The target here is a non-specific lipid-transfer protein from the flowering shrub Amborella trichopoda, though the chain shown may be only one domain of it. Proteins of this family are small, helical and held together by disulfides. The binder is a nanobody of 122 residues. Everything below about structure or binding was computed; none of it was measured at the bench. Numbering simply runs along each chain, so it won't match the usual antibody schemes.

Target sequence: MENIGPCVNYLVIKNGTGTPSTDCCTGVKNLKGMANTTENRRAICNCLENEAAKIPQIDPQAVKMLPEKCRVTLGFPISLNTTCSSIQ

Starting nanobody: QVQLVESGGGVVQAGGSLRLSCAASGSISKIILMAWYRQAPGNVRRLVAAIDWSDGATNYEDSVRGRFTISRDNAENTVSLQMNSLKPEDTAIYYCNVYGWDRLASDWIASWGQGTQVTVSS

Computed backbone of the complex, before any changes:
């Protein structure tokens, strides 16, 4: 599993408004800590896209804004439309 | 395995009411949310209502807001949808959805019921 499973209620129920839960943002911070190589950043990107595909009608903008809402600077973009192989 | 058992669909005249119910069981744990989606012929499956499993917060599609009420019973892992003031455009197959942790897969999963038909005649 993915550290962002607890973020799903924020993405589906809040539609990206307000503040994500503590568990959600802890997961985002954990992903930042794992993002120390280009290979790892690309793997995280692919994993996030695969997990988001499990849930119909997730707002891509809510996914994109999730790091900012958690006050985490990831250093690479995430969205449902990101080409993960382009991530440095 | 995760199982979802839906009930409550049927045929009703416009202005009528129905109540759908869905119970989740099996290897699912740490439920994040449960939801109802619907799919009319020729269309994609769309969210109708979702409920946060821990705090009960809800989200509704605009077309059903004020007419439909989603509710939960955490002890029974059951979600319900009370559908009032039904309209012909509410006719669709309604699907129950759960997002949670699957103990056997050791991963977060989304699982779906088989769907229940709701038909609203004018």
């Amino acid at each position: 599993m993915e550290n962002i499973g607890p973020c799903v209620n924020y993405l589906v129920i809040k539609n990206g408004t307000g503040t994500p839960s503590t568990d959600c943002c802890t997961g985002v911070k954990n992903l930042k800590g794992m993002a120390n190589t280009t290979e790892n950043r690309r793997a995280i990107c692919n994993c996030l896209e695969n997990e988001a595909a499990k849930i119909p009608q997730i707002d891509p903008q809510a996914v994109k804004m999730l790091p900012e809402k958690c006050r985490v600077t990831l250093g690479f973009p995430i969205s449902l439309n990101t080409t993960c192989s382009s991530i440095q | 395995q995760v199982q979802l058992v839906e009930s409550g669909g049927g045929v009703v005249q416009a202005g009528g009411s129905l109540r759908l119910s869905c119970a989740a069981s099996g290897s699912i744990s740490k439920i994040i949310l449960m939801a109802w989606y619907r799919q009319a012929p020729g269309n994609v499956r769309r969210l109708v209502a979702a409920i946060d499993w821990s705090d009960g917060a809800t989200n509704y599609e605009d077309s059903v807001r004020g007419r439909f009420t989603i509710s939960r019973d955490n002890a029974e892992n059951t979600v319900s949808l009370q559908m009032n003031s039904l309209k012909p455009e509410d006719t669709a197959i309604y699907y129950c959805n759960v997002y949670g942790w699957d103990r056997l897969a050791s991963d977060w999963i989304a699982s779906w019921g088989q769907g229940t038909q709701v038909t609203v005649s004018s």

The site combines helix residues (Gly5, Pro6, Val8, Asn9, Val12, Ile13, Glu51, Lys54) with loop residues (Asn3, Ile4, Asn15, Ile55, Pro56, Gln57). It has a greasy strip around Val8, Val12 and Ile13, with polar and charged groups close by. In the starting model, the binder's CDR1 lay on that strip, Asp52 and Asn59 of CDR2 hydrogen-bonded to Asn9 and the Val12 backbone, and CDR3 covered Gly5, Glu51 and Lys54. The starting design was the first incumbent, and each mutant was compared with the incumbent of its moment.

The first mutant carried I32Y in CDR1. Ile32 had packed on the target's Asn9 and nothing else. For binding to the target, the mutation was predicted to be beneficial, so this mutant became the incumbent. Tyr32 packed on Gly5, Pro6 and Val8, while its backbone hydrogen-bonded to Asn9. The likely reason is that a broad aromatic ring covers more of this surface than isoleucine can.

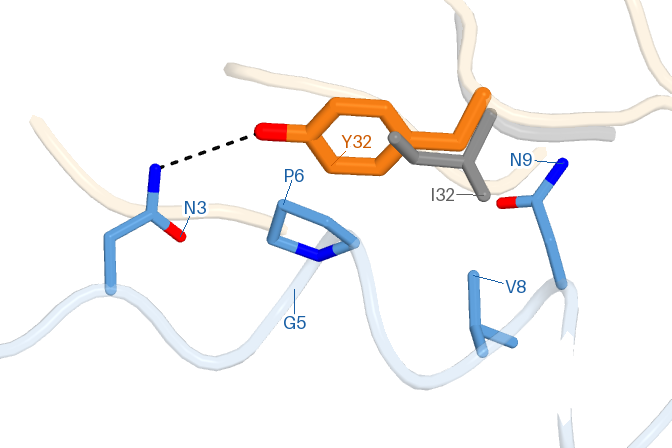
Close-up of I32Y, with the old side chain in gray, the new one in orange and the target's Asn3, Gly5, Pro6, Val8 and Asn9 in blue. In every panel, a dashed line is a polar contact in that particular model; the discussion ignores those that don't recur across predictions.

Next came S106K in CDR3, where Ser106 had only grazed the target's Met1. The modelled interface became neither stronger nor weaker, and the incumbent stayed. Lys106 held no steady contact with the target, which probably explains the flat result.

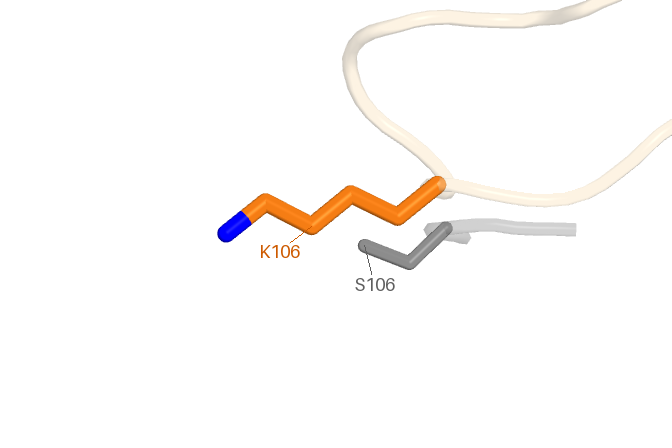
Close-up of S106K, with no target residue near enough to be drawn.

The next mutant paired W101Y with W108L, both in CDR3. Trp101 had packed on the target's Asn3. Trp108 had packed on Gly5, Glu51 and Lys54, hydrogen-bonded to Glu51, and made a backbone hydrogen bond to Lys54. The association was predicted to be strongly disfavored relative to the incumbent, which was kept. Tyr101 moved to Glu2, Leu108 lost the Glu51 hydrogen bond, and the whole binder shifted. The pair alone can't say which mutation did the damage.

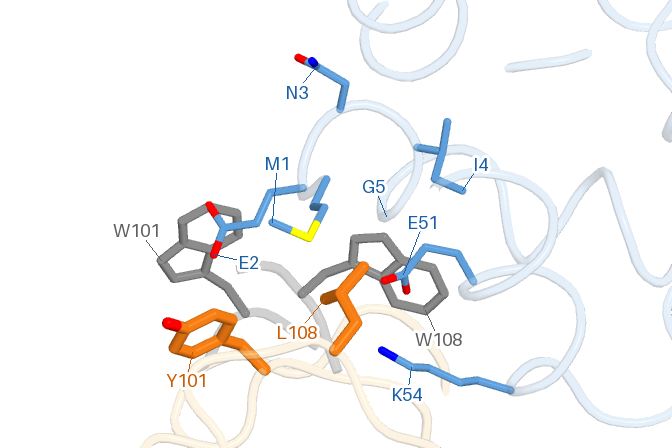
Close-up of W101Y and W108L, with the target's Asn3, Gly5, Glu51 and Lys54 among the residues drawn.

W108L was then made by itself, replacing the same Trp108 and its contacts with Gly5, Glu51 and Lys54. Predicted binding again declined by a wide margin, and the incumbent stayed. Leu108 kept its packing on Gly5 and Glu51 and its backbone bond to Lys54, but its side chain can't hydrogen-bond to Glu51. So leucine at 108 is enough for a large loss, probably because it lacks both the ring and the polar group of tryptophan.

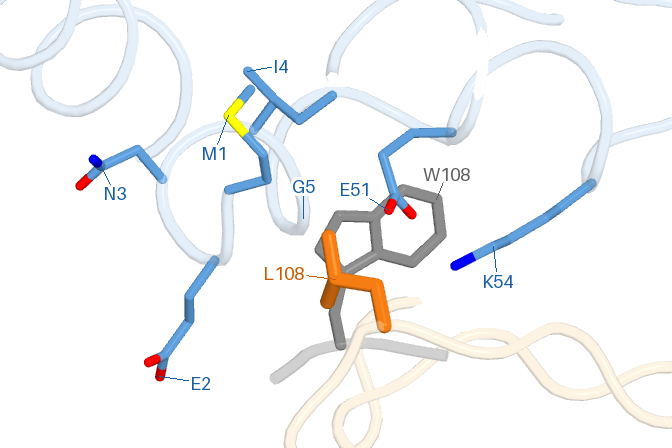
Close-up of W108L alone, with the target's Gly5, Glu51 and Lys54 among the residues drawn.

Y32R went back to CDR1, where Tyr32 had packed on Gly5, Pro6 and Val8. The mutation was predicted to be detrimental, and the incumbent held its place. Arg32 still packed on Pro6 and Val8, added Asn9 and kept the backbone bond there, but lost Gly5. A flexible, charged chain is probably a poorer cover for this largely nonpolar patch than a flat ring.

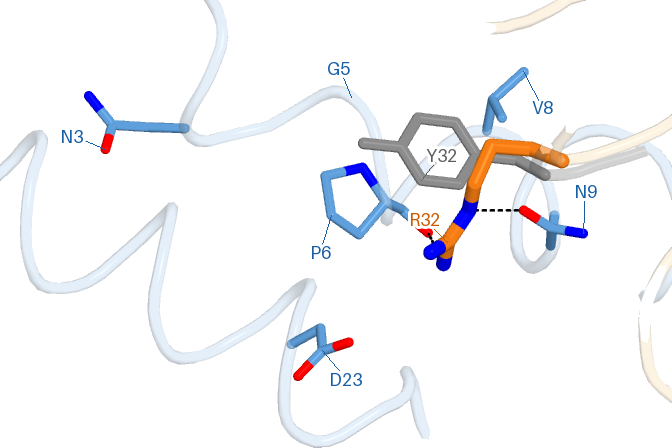
Close-up of Y32R, with the target's Gly5, Pro6, Val8, Asn9 and Asp23 among the residues drawn.

L33W changed the neighboring CDR1 residue. Leu33 had packed on the target's Val8, Asn9, Val12 and Ile13. The interface was predicted to become much weaker, so the incumbent was kept. The model could not place this complex reliably, so there are no contacts worth reading. Tryptophan may simply be too big for the spot.

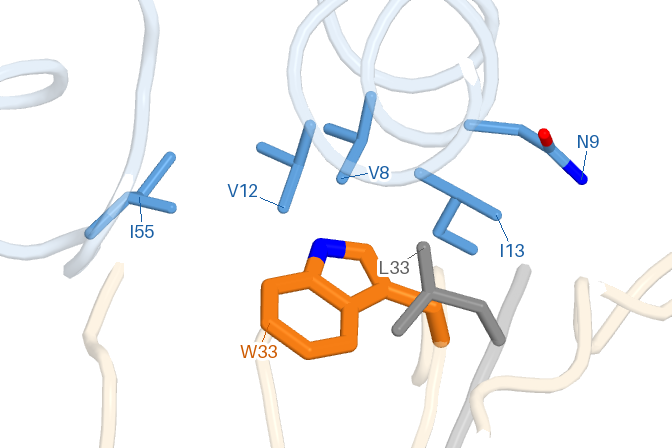
Close-up of L33W, with the target's Val8, Asn9, Val12, Ile13 and Ile55 drawn.

D107V was in CDR3, where Asp107 sat close to the target's Glu51, two negative charges side by side. The mutant's predicted association was on par with the incumbent, which stayed. Val107 made no steady contact. Relieving the repulsion might have been expected to help, but the contacts don't show why it made no difference.

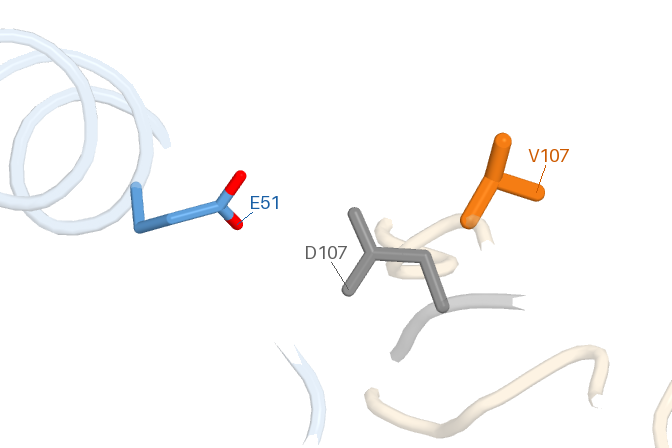
Close-up of D107V, with the target's Glu51 drawn.

The next mutant combined Y32V and W108Y. Tyr32 had covered Gly5, Pro6 and Val8, and Trp108 had covered Gly5, Glu51 and Lys54. With both introduced, predicted binding declined heavily, and the incumbent stayed. Val32 reached only Asn9, while Tyr108 packed on Glu2, Gly5 and Pro6 without the Glu51 hydrogen bond. Both positions lost contacts, so the blame can't be divided.

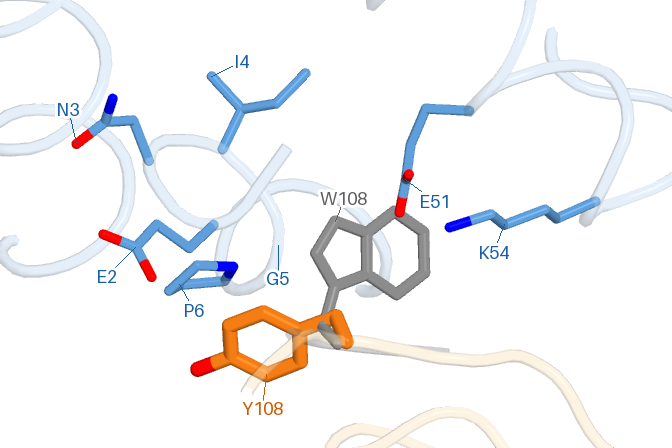
Close-up of W108Y from the double mutant, with the target's Gly5, Pro6, Glu51 and Lys54 among the residues drawn.

A50H was in CDR2, where Ala50 had come only marginally near Val12 and Ile13. The mutation was predicted to be detrimental, leaving the incumbent in place. His50 packed on Val12, but the binder shifted and Leu33 lost its packing on Val8, Asn9 and Ile13. The larger, more polar ring probably crowded the greasy strip.

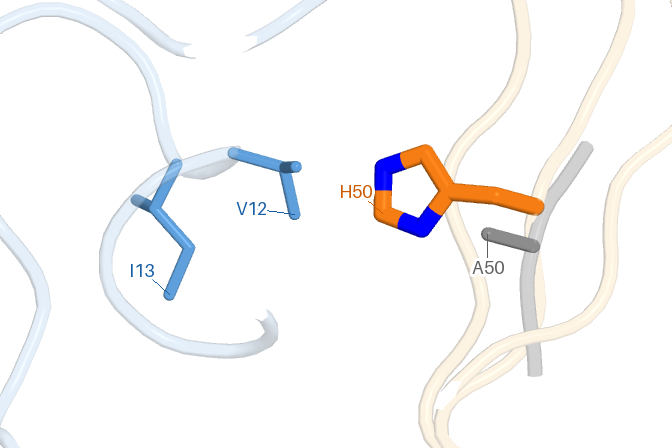
Close-up of A50H, with the target's Val12 and Ile13 drawn.

L33M replaced Leu33, which had packed on Val8, Asn9, Val12 and Ile13. The interface was predicted to be weaker, and the incumbent stayed. Met33 kept all of those contacts except Asn9. Its longer, floppier chain may fit less neatly.

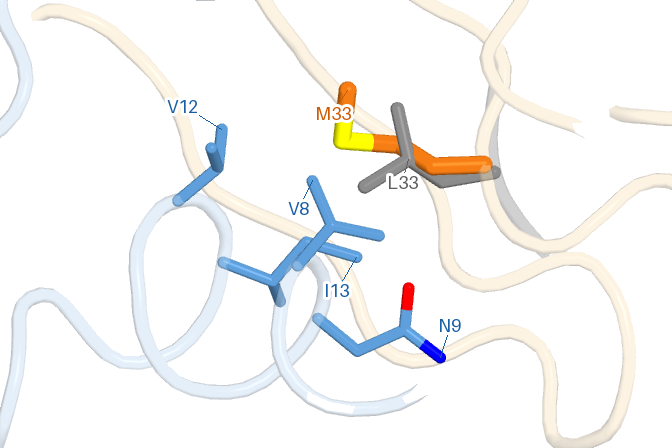
Close-up of L33M, with the target's Val8, Asn9, Val12 and Ile13 drawn.

Y32E put a negative charge where Tyr32 had packed on Gly5, Pro6 and Val8. The association was predicted to be strongly disfavored relative to the incumbent, which was kept. Glu32 hydrogen-bonded to Asn9 through both side chain and backbone, but all the packing was gone. Extra polar contact evidently didn't make up for the missing ring in the model.

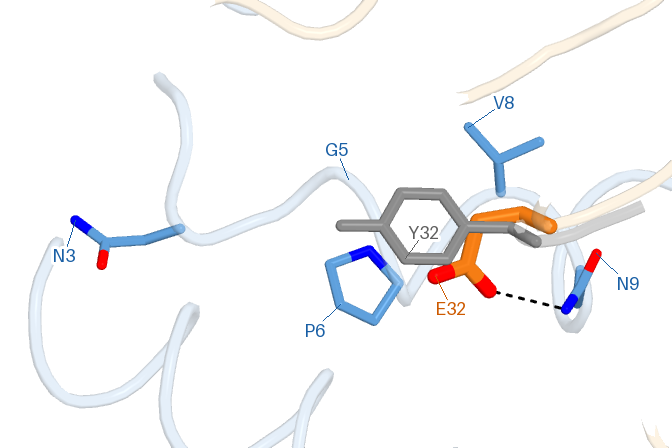
Close-up of Y32E, with the target's Gly5, Pro6, Val8 and Asn9 among the residues drawn.

Another CDR3 pair followed, W101D with S106K. Trp101 had packed on Asn3, and Ser106 had only grazed Met1. When both were introduced, predicted binding improved, and this mutant became the incumbent. Asp101 hydrogen-bonded to Asn3, while Lys106 again touched nothing steadily. S106K had been neutral by itself on the earlier incumbent, so the gain probably owes more to W101D, though that mutation was never tried alone. A small polar side chain does suit a polar asparagine.

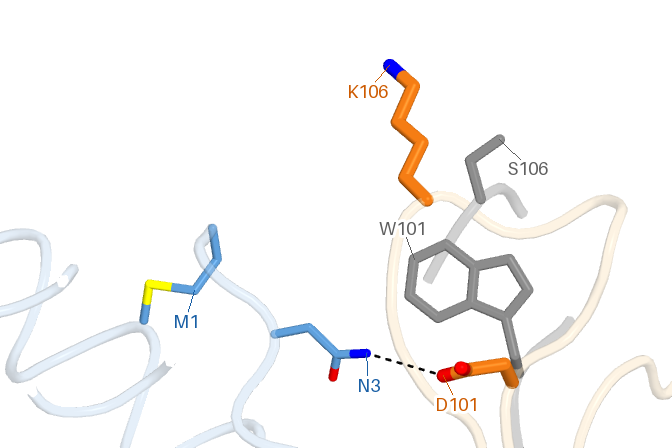
Close-up of W101D and S106K, with the target's Met1 and Asn3 drawn.

The next mutant joined N59M in CDR2 to W108R in CDR3. Asn59 had hydrogen-bonded to the Val12 backbone and packed on Ile13. Trp108 now packed on Gly5, Val8, Glu51, Lys54 and Ile55, with its hydrogen bonds to Glu51 and Lys54 intact. Together, the mutations were predicted to be severely detrimental, and the incumbent stayed. Met59 kept only Ile13, and Arg108 turned toward Met1 and Glu2. Each change gave up contacts, and nothing separates their effects.

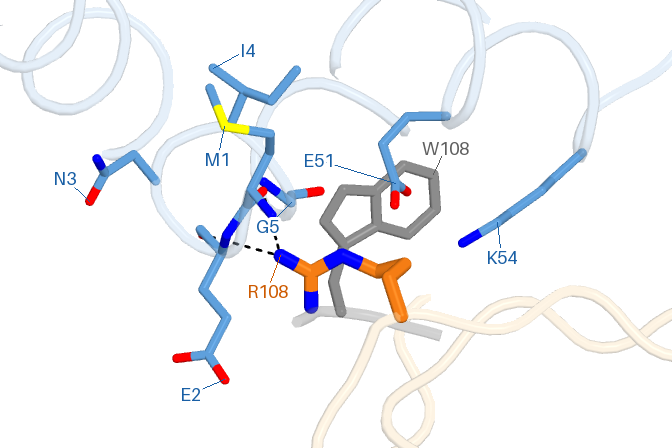
Close-up of W108R from the double mutant, with the target's Glu2, Gly5, Glu51 and Lys54 among the residues drawn.

L33M was tried again on the new incumbent, where Leu33 still packed on Val8, Asn9, Val12 and Ile13. The interface was once more predicted to be weaker, and the incumbent stayed. Met33 lost Asn9 as before, and the salt bridge between Asp107 and the target's Lys54 disappeared. The same misfit is a reasonable guess.

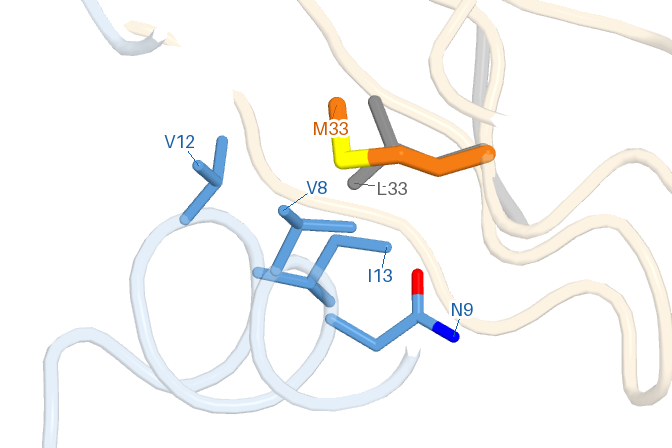
Close-up of L33M on the newer incumbent, with the target's Val8, Asn9, Val12 and Ile13 drawn.

L33V took the same leucine, with the same four contacts, to a shorter side chain. The association was predicted to be favored over the incumbent, and this mutant replaced it. Val33 packed only on Val8 and Ile13, while Asp52 gained packing on Ile13 and Asn59 a hydrogen bond to Asn15. Tyr32 lost some contacts, so the tally doesn't clearly explain the gain; a compact side chain may just fit better.

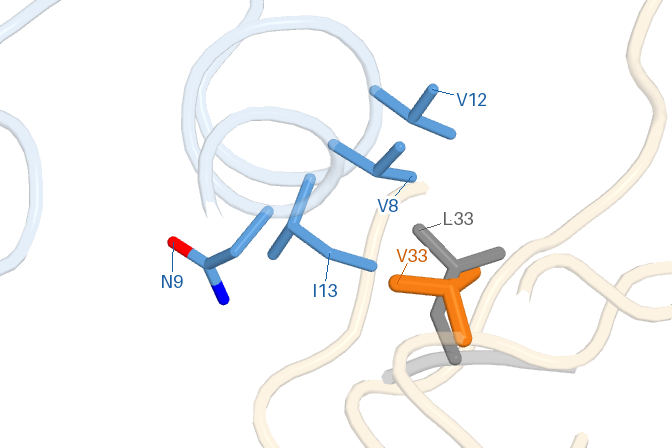
Close-up of L33V, with the target's Val8, Asn9, Val12 and Ile13 drawn.

W108T replaced Trp108 and its packing on Gly5, Val8, Glu51, Lys54 and Ile55. Predicted binding declined, and the incumbent stayed. Thr108 hydrogen-bonded to both Glu51 and Lys54 and kept the backbone bond to Lys54, but packed only on Glu51. Hydrogen bonds alone apparently can't stand in for the lost aromatic bulk.

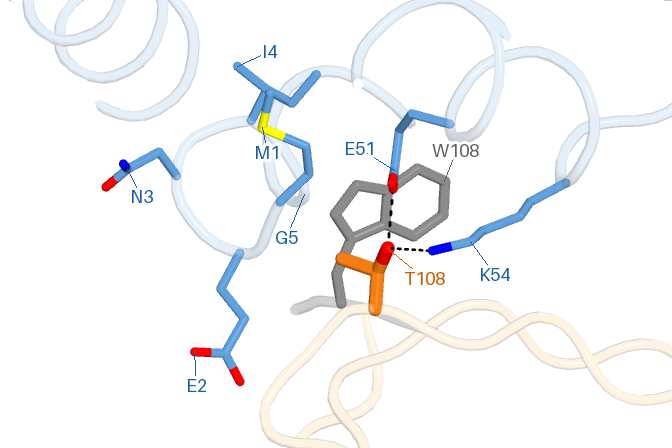
Close-up of W108T, with the target's Gly5, Glu51 and Lys54 among the residues drawn.

S54E was in CDR2, at a serine with no steady contact to the target. It was predicted to be neutral for binding, and the incumbent stayed. Glu54 made no steady contact either, which fits the result.

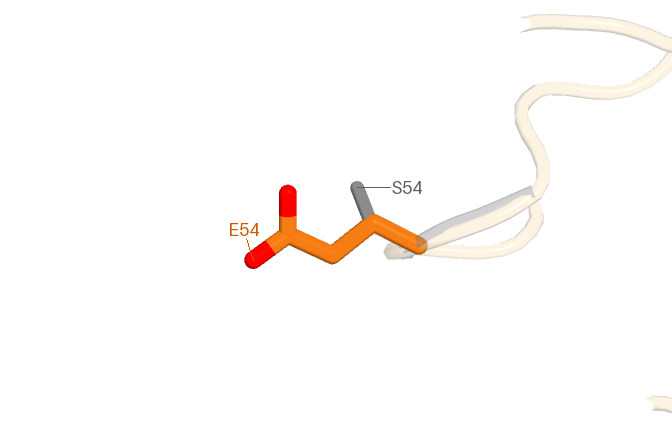
Close-up of S54E, with no target residue near enough to be drawn.

A57G in CDR2 was then combined with W108T. Ala57 had only brushed Ile13, while Trp108 had its usual broad footprint. The interface was predicted to become much weaker, and the incumbent stayed. Gly57 gained a backbone hydrogen bond to Asn9, Thr108 made the same contacts as before, and the binder shifted. W108T alone had cost less on this same incumbent, so the glycine probably added harm, perhaps through extra flexibility.

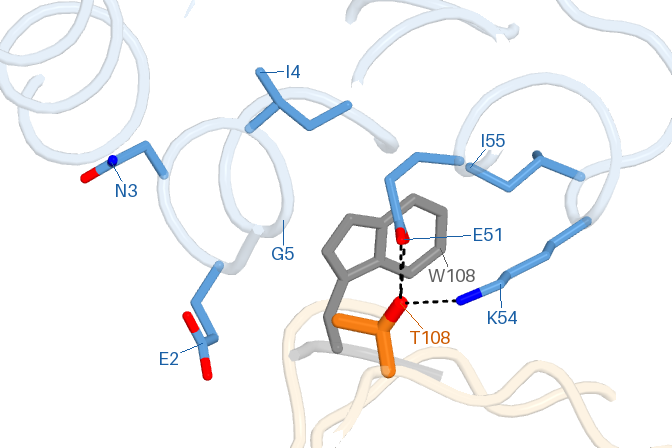
Close-up of W108T from the double mutant, with the target's Gly5, Glu51, Lys54 and Ile55 among the residues drawn.

That leaves the L33V mutant as the overall best. It carries I32Y, L33V, W101D and S106K, and is predicted to bind far better than the starting design, with a confidently modelled interface.

Final sequence: QVQLVESGGGVVQAGGSLRLSCAASGSISKIYVMAWYRQAPGNVRRLVAAIDWSDGATNYEDSVRGRFTISRDNAENTVSLQMNSLKPEDTAIYYCNVYGDDRLAKDWIASWGQGTQVTVSS

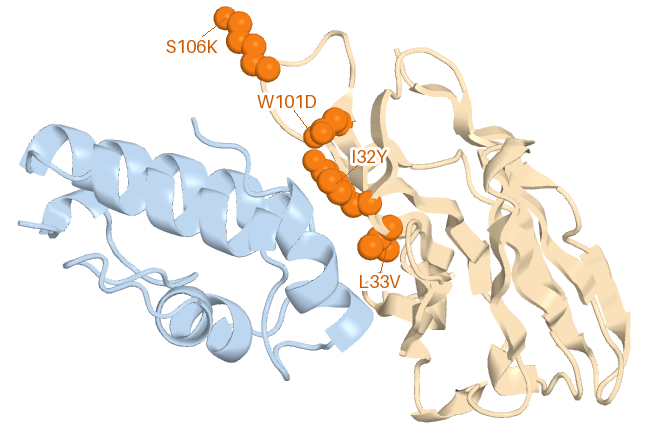
The whole final complex, with the target in pale blue, the binder in pale orange and the side chains that differ from the start as orange spheres.

So what does this target want from a binder? The predictions favor tryptophan at 108, spread over Gly5, Val8 and Ile55 and hydrogen-bonded to Glu51; leucine and threonine each lost ground alone, while tyrosine and arginine failed only in pairs. At 32 they favor tyrosine against Gly5 and Pro6, and disfavor arginine and, more strongly, glutamate. At 33, facing Val8 and Ile13, a compact greasy side chain looks best: valine over leucine, with methionine worse and tryptophan much worse. Position 50 is best kept small. Aspartate at 101 looks well matched to Asn3, with the caveat that it arrived alongside S106K. Asn59 and Asp52 supply hydrogen bonds worth keeping, though Asn59 was only changed together with Trp108 and Asp52 never was. Positions 54 and 106 seem to matter little. In short, keep the broad rings at 32 and 108, stay compact beside the greasy strip, and don't trade packing for charge or a few extra hydrogen bonds.